# Fitting a helical minibinder to a DUF3060 domain

A surface of short strands, glycines and tyrosines poses an awkward packing problem: a binder must reach down to bare backbone in some places and clear aromatic rings in others. Such was the site on the DUF3060 domain-containing protein from Mycobacteriaceae, approached here with a 70-residue minibinder. All structures and effects on binding were computed from a model's view of the interface, and none was measured.

Target sequence: MKWTAWAGALLALAAGCLGGAATAHAVPGDIHIYGVHETHVLDCNGGTLFVNGVNVTIHAVGSCWAVTMQGSQNTVIAENIVNDVTVYGYDQTVYYHNGDPLLFDRGRELGMTNRLQRVPA

Starting binder: HSRLANMSPEEYDAEMDKFDIEFAKLVAKLAKNSEESAEKVVELIQKYHEAREKGDPEALAEFLKELKSL

Co-folded model of the target and the binder:
Amino acid sequence: MKWTAWAGALLALAAGCLGGAATAHAVPGDIHIYGVHETHVLDCNGGTLFVNGVNVTIHAVGSCWAVTMQGSQNTVIAENIVNDVTVYGYDQTVYYHNGDPLLFDRGRELGMTNRLQRVPA
Amino acid sequence: HSRLANMSPEEYDAEMDKFDIEFAKLVAKLAKNSEESAEKVVELIQKYHEAREKGDPEALAEFLKELKSL
Repeated sequence: MKWTAWAGALLALAAGCLGGAATAHAVPGDIHIYGVHETHVLDCNGGTLFVNGVNVTIHAVGSCWAVTMQGSQNTVIAENIVNDVTVYGYDQTVYYHNGDPLLFDRGRELGMTNRLQRVPA
Repeated sequence: HSRLANMSPEEYDAEMDKFDIEFAKLVAKLAKNSEESAEKVVELIQKYHEAREKGDPEALAEFLKELKSL
């Protein structure tokens, strides 16, 4: 959460090349989707996926660092989510095949129904 | 002058999370009650993010105050 709110906090993640062979890679870019009634297929490429829409469906290949959703009736189906999932609003769905992210259903805290779960590939 | 220049990173993050939660409540209310078109809901999210990216808590508070008056 803090990372997405701070844009600049992602720069600190590059310093976290610990414990082994250093991986000198470009910092992954974040993906921002705004839309209504859209379907996308995209590769997070290690970045964070922001979905801000109504009735948007995303098939996220590769690895997402995190997924954050705002709006309603959006669906993300991800291959892998590493760090966290944060969902606002209602009737939102995040299915992921791999990873053990922290799950923050902020819509449930407001009495709203969302679905955040690991599913078989 | 904005409080932003004197906030610790932790204080800034807490303030922004508070605004994000309040904004999420308003968006959900508008979307669930079908009082606004889907396109207008997405436009409000875009406008919020634009204000959010500037990092100005006073501007975000004013945005939320206006949105609550709807």

The binder's first helix lay along target Y88, Y90, L110 and M112, with a salt bridge from its D17 to target R106. The second covered target Y34, V36, N52 through V54, and Q70. Each candidate was made from the incumbent, the best design so far, and its mutations were kept only if it ranked higher.

## The tyrosine contacts and the periphery

The first candidate was A24->I/Q46->N/R52->W. Binder A24 sat against target Y88 and Q46 against target Y34, while binder R52 had no steady partner. The variant was predicted to be a far worse binder than the incumbent. It could not be placed on the target with confidence. Isoleucine may have crowded Y88, but any of the three mutations could have been responsible.

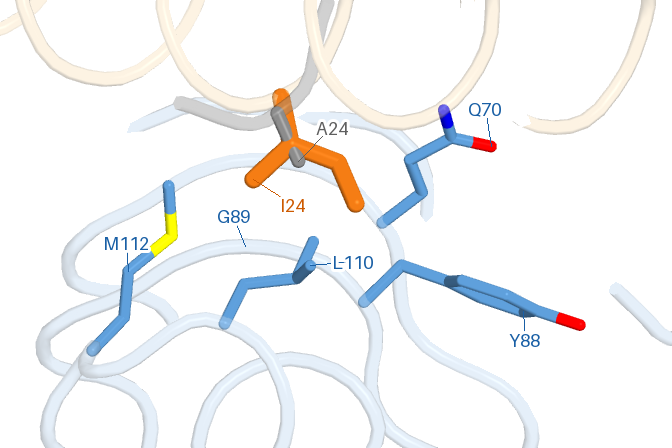
A24->I, with the old side chain gray, the new one orange, and target residues including Y88, L110 and M112 blue. Dashes in these pictures mark polar contacts in a single prediction; only those that persist from model to model count as bonds in the text.

D20->Q/K32->M changed an aspartate that grazed target Y88 and a lysine lying on target Y90. Predicted affinity was similar to the incumbent's. Q20 settled against Y88 and M32 kept the Y90 contact, suggesting that neither charge was essential.

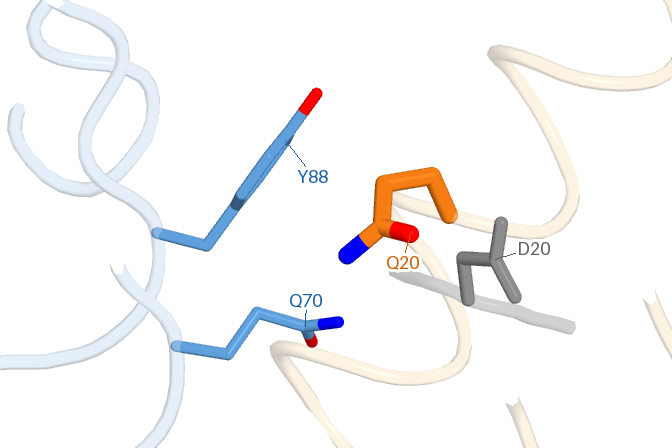
D20->Q beside target Q70 and Y88.

Q46->R lengthened the side chain resting on target Y34 and gave it a charge. Benchmarked against the incumbent, it ranked about equally for predicted binding. Arginine still lay on the ring, and binder D13 gained a hydrogen bond to target W3 without evident benefit.

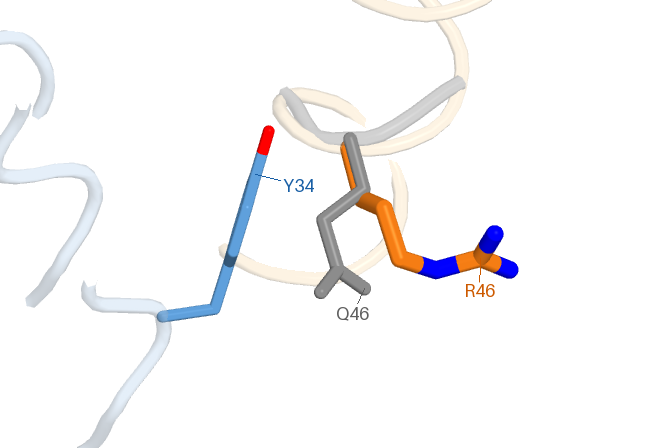
Q46->R beside target Y34, with the old binder laid onto the new pose.

P9->F replaced a first-helix proline that had no persistent target contact. Modelled binding resembled that of the incumbent. The phenylalanine found no partner either, which probably explains the indifference.

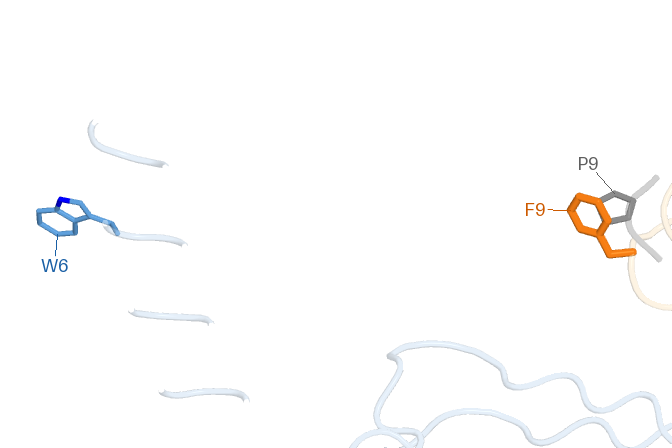
P9->F, shown with target W6.

## The second helix over the strands

I45->V removed a single carbon from the side chain that met target N52 and Q70. The variant was predicted to bind far worse than the incumbent. No reliable bound arrangement emerged, so it is only an inference that valine fell short of a surface it needed to cover.

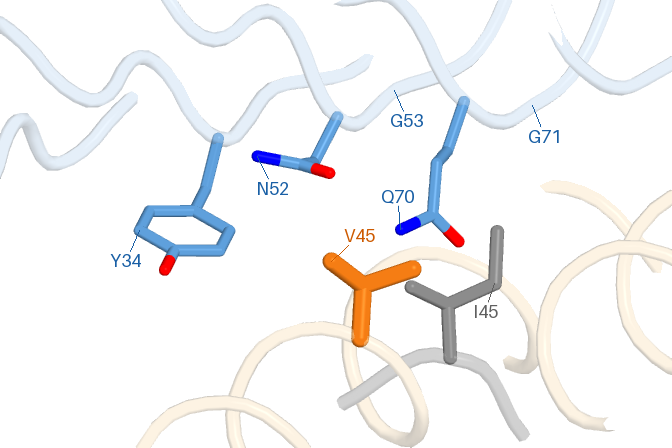
I45->V near target N52, G53, Q70 and G71.

In K25->I/V42->L, the original lysine leaned on target L110 and the valine on target Y34, V36 and G53. Computed affinity was lower than the incumbent's. I25 retained L110, L42 exchanged G53 for target G35, and binder H49 gained a hydrogen bond to target Q70. The larger leucine may have shifted the helix, although its effect was not isolated.

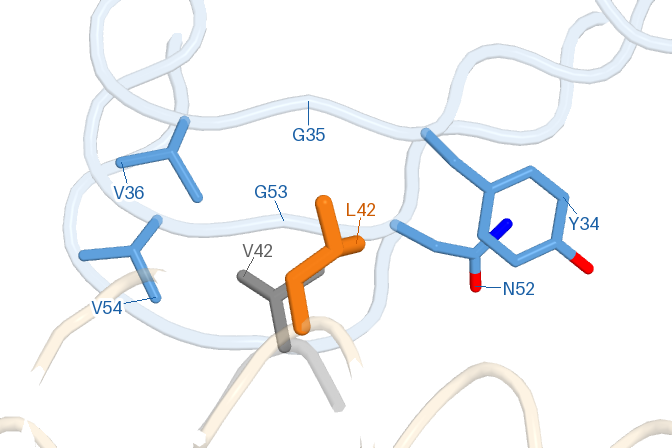
V42->L among target Y34, G35, V36 and G53.

P9->M/F23->L/I45->V changed the unengaged proline, a phenylalanine skimming target Q70, and the isoleucine on target N52 and Q70. It ranked below the incumbent for predicted binding. M9 stayed free, V45 reached only N52, and L23 took up Q70. Binder D20 gained a hydrogen bond to target Y88, while K32 left target Y90. The setback was milder than with valine alone, perhaps because L23 partly compensated.

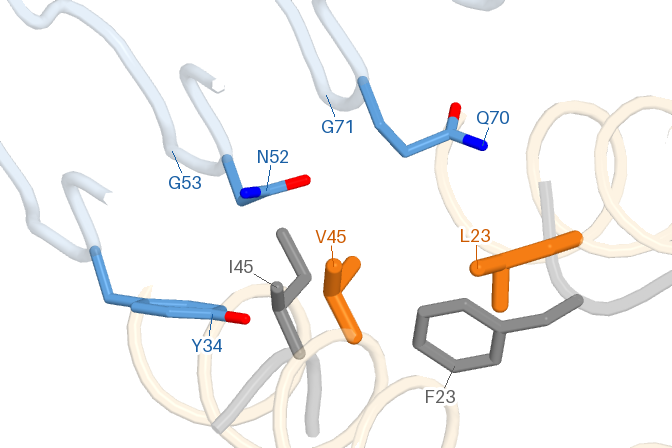
I45->V and F23->L near target N52 and Q70.

I45->L kept the volume facing target N52 and Q70 but moved the branch point. Predicted binding trailed that of the incumbent. Leucine held both contacts, yet binder V42 lost target Y34 and H49 came to rest on target H32. Side-chain shape seemed to matter here beyond hydrophobicity alone.

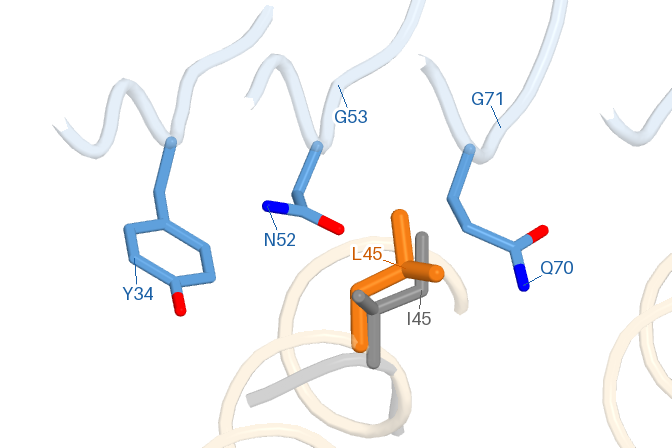
I45->L near target Y34, N52 and Q70.

V27->L/I45->M/Q46->R was also made from the starting design, where V27 only brushed target Q70 and G71, I45 met target N52 and Q70, and Q46 lay on target Y34. The variant was predicted to be a better binder and became the incumbent. L27 now pressed on Q70, and M45 added target G53 and G71 to the old contacts. R46 stayed on Y34, though binder H49 lost its hydrogen bond to that tyrosine.

Long, unbranched methionine can plausibly follow the backbone that glycines leave exposed, in a way valine and leucine cannot. Still, the credit could not be divided: only the arginine had been tried alone, with little effect.

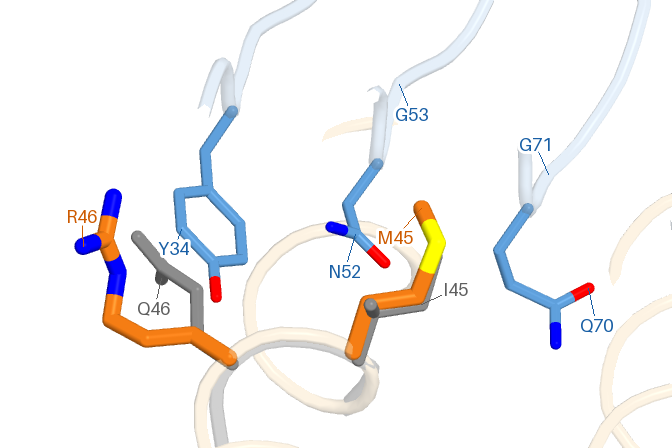
I45->M and Q46->R with target Y34, N52, G53, Q70 and G71.

## The first helix along the loops

A31->L enlarged an alanine that touched target Y90. Predicted affinity was higher than the incumbent's, and the mutation was carried forward. Leucine kept Y90 and also reached target V54. This single change owned the gain, which probably came from burying nonpolar surface between a target loop and strand.

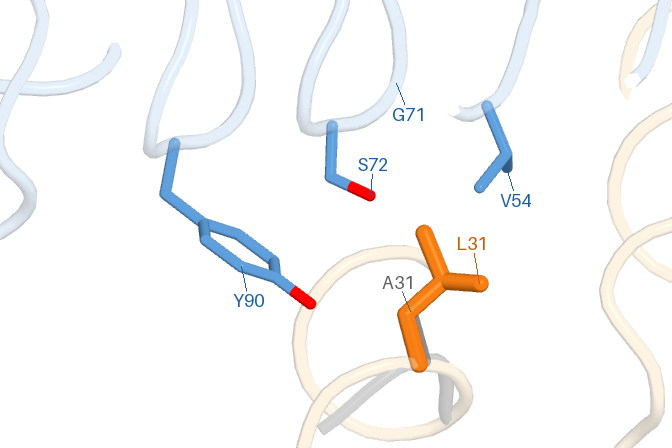
A31->L with target V54, G71, S72 and Y90.

L27->H/A28->I/K32->W altered the leucine on target Q70, the alanine on target Y90 and M112, and the lysine on Y90. Against the incumbent, it ranked lower for computed binding. Those contacts survived, H27 hydrogen-bonded to the backbone of target G71, and I28 added target G89. Binder F23 and L31 picked up Q70 and G71 respectively, but I21 lost target Y88. Extra bulk may have tilted the helix, or burying histidine may have cost more than its bond repaid.

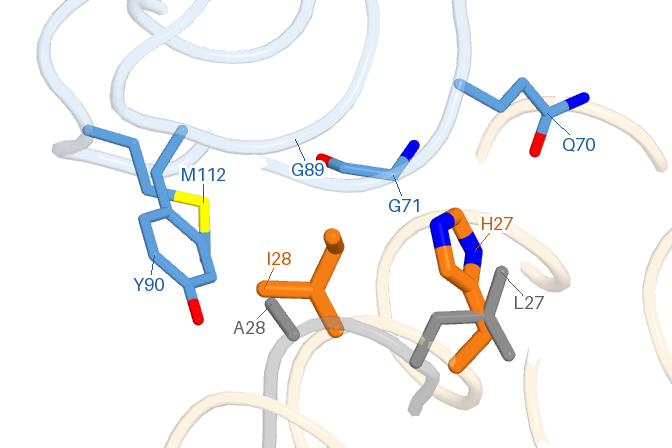
A28->I and L27->H with target Q70, G71, Y90 and M112.

D17->E/L27->I/A28->E involved the salt bridge to target R106, the leucine on target Q70 and the alanine on target Y90 and M112. Modelled binding fell behind the incumbent's. The bridge persisted and E28 kept the alanine's partners, but I27 scarcely reached Q70, and binder I21 lost both target Y88 and R106. A carboxylate in a largely nonpolar spot and looser packing at 27 were both plausible causes.

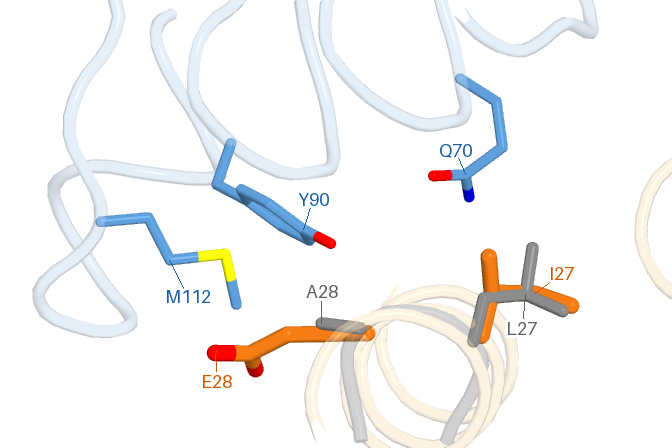
A28->E and L27->I with target Q70, Y90 and M112.

## The flanks of the interface

In I21->L/H49->V, the outgoing isoleucine lay against target Y88 and R106, and the histidine against target H32. The variant was predicted to bind better than the incumbent and replaced it. L21 kept the same partners, V49 met target W6, and binder K25 let go of target L110. Leucine's greater helix propensity or the new nonpolar contact could have helped, but neither mutation was tested alone.

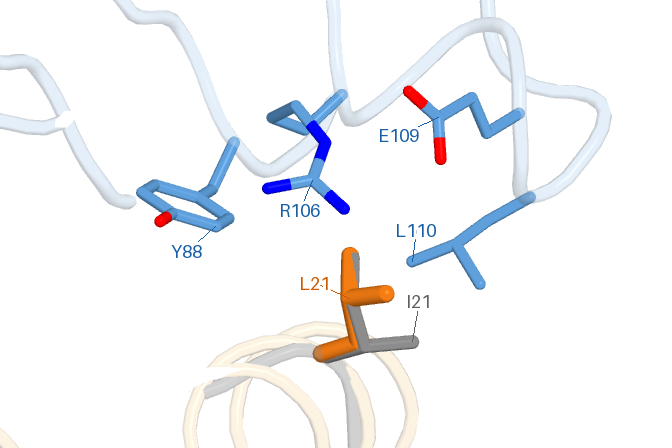
I21->L with target Y88, R106 and L110, the old binder laid onto the new pose.

A38->I added bulk where alanine met target V36 and V54. Expected affinity was close to the incumbent's. Isoleucine touched the same valines, while binder L31 gained target G71 and E39 lost V36. There was apparently room, but little to gain by filling it.

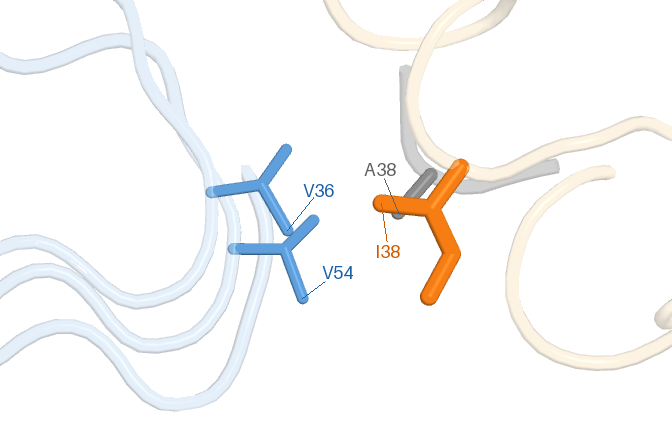
A38->I beside target V36 and V54.

N6->G removed a binder loop side chain with no lasting hold on the target. It ranked level with the incumbent for predicted binding. Glycine likewise made no regular contact, consistent with a position outside the interface.

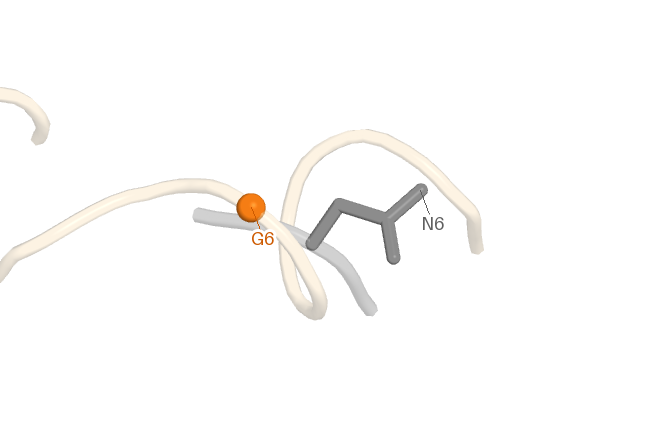
N6->G, with no target residue close enough to draw.

D20->Q/K32->M was tried again, now with D20 already resting on target Y88 and K32 still on target Y90. Predicted binding resembled the incumbent's. Both contacts remained, and target Q70 gained a hydrogen bond from Q20 and a contact from binder F23. The bond may merely have replaced one with water.

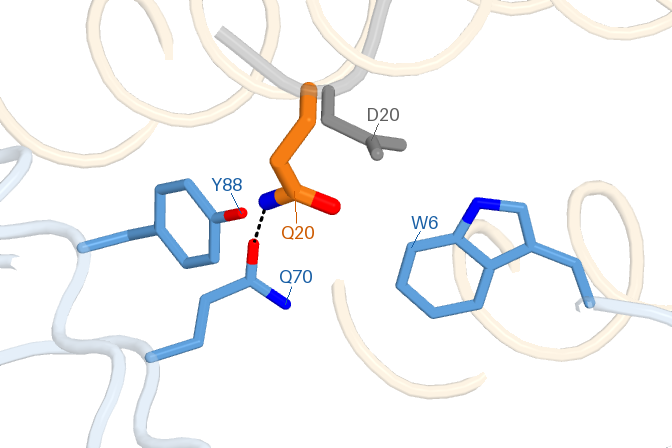
D20->Q with target W6, Q70 and Y88.

## The interface as a whole

The best design carried I21->L/V27->L/A31->L/I45->M/Q46->R/H49->V. It ranked far above the start for predicted binding, and its interface was modelled with confidence.

Final binder: HSRLANMSPEEYDAEMDKFDLEFAKLLAKLLKNSEESAEKVVELMRKYVEAREKGDPEALAEFLKELKSL

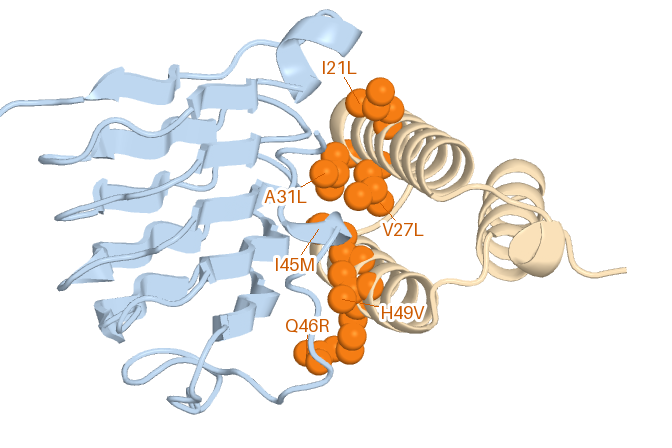
The final complex, with the target pale blue, the binder pale orange and side chains that differ from the start as orange spheres.

The predictions favored a nonpolar center with enough reach: methionine at binder position 45 across target N52, G53, Q70 and G71, leucine at 27 on Q70, and leucine at 31 spanning target V54 and Y90. Only the last was shown to help by itself. Around this center, the favored design had V42 on the target's Y34 to V36 strand, L21 on target Y88 and R106, V49 on target W6, and D17 paired with R106. It kept small alanines at 24 and 28, facing the target's loop tyrosines.

The clearest things to avoid were valine and leucine at 45. Larger residues at 24, 28 and 42, and histidine or isoleucine at 27, were also suspect, though seen only in combinations. The substitutions at 6, 9 and 38, arginine alone at 46, and the pair at 20 and 32 brought no predicted gain. Overall, the predictions favored side chains shaped to the center of the site over extra bulk or additional hydrogen bonds.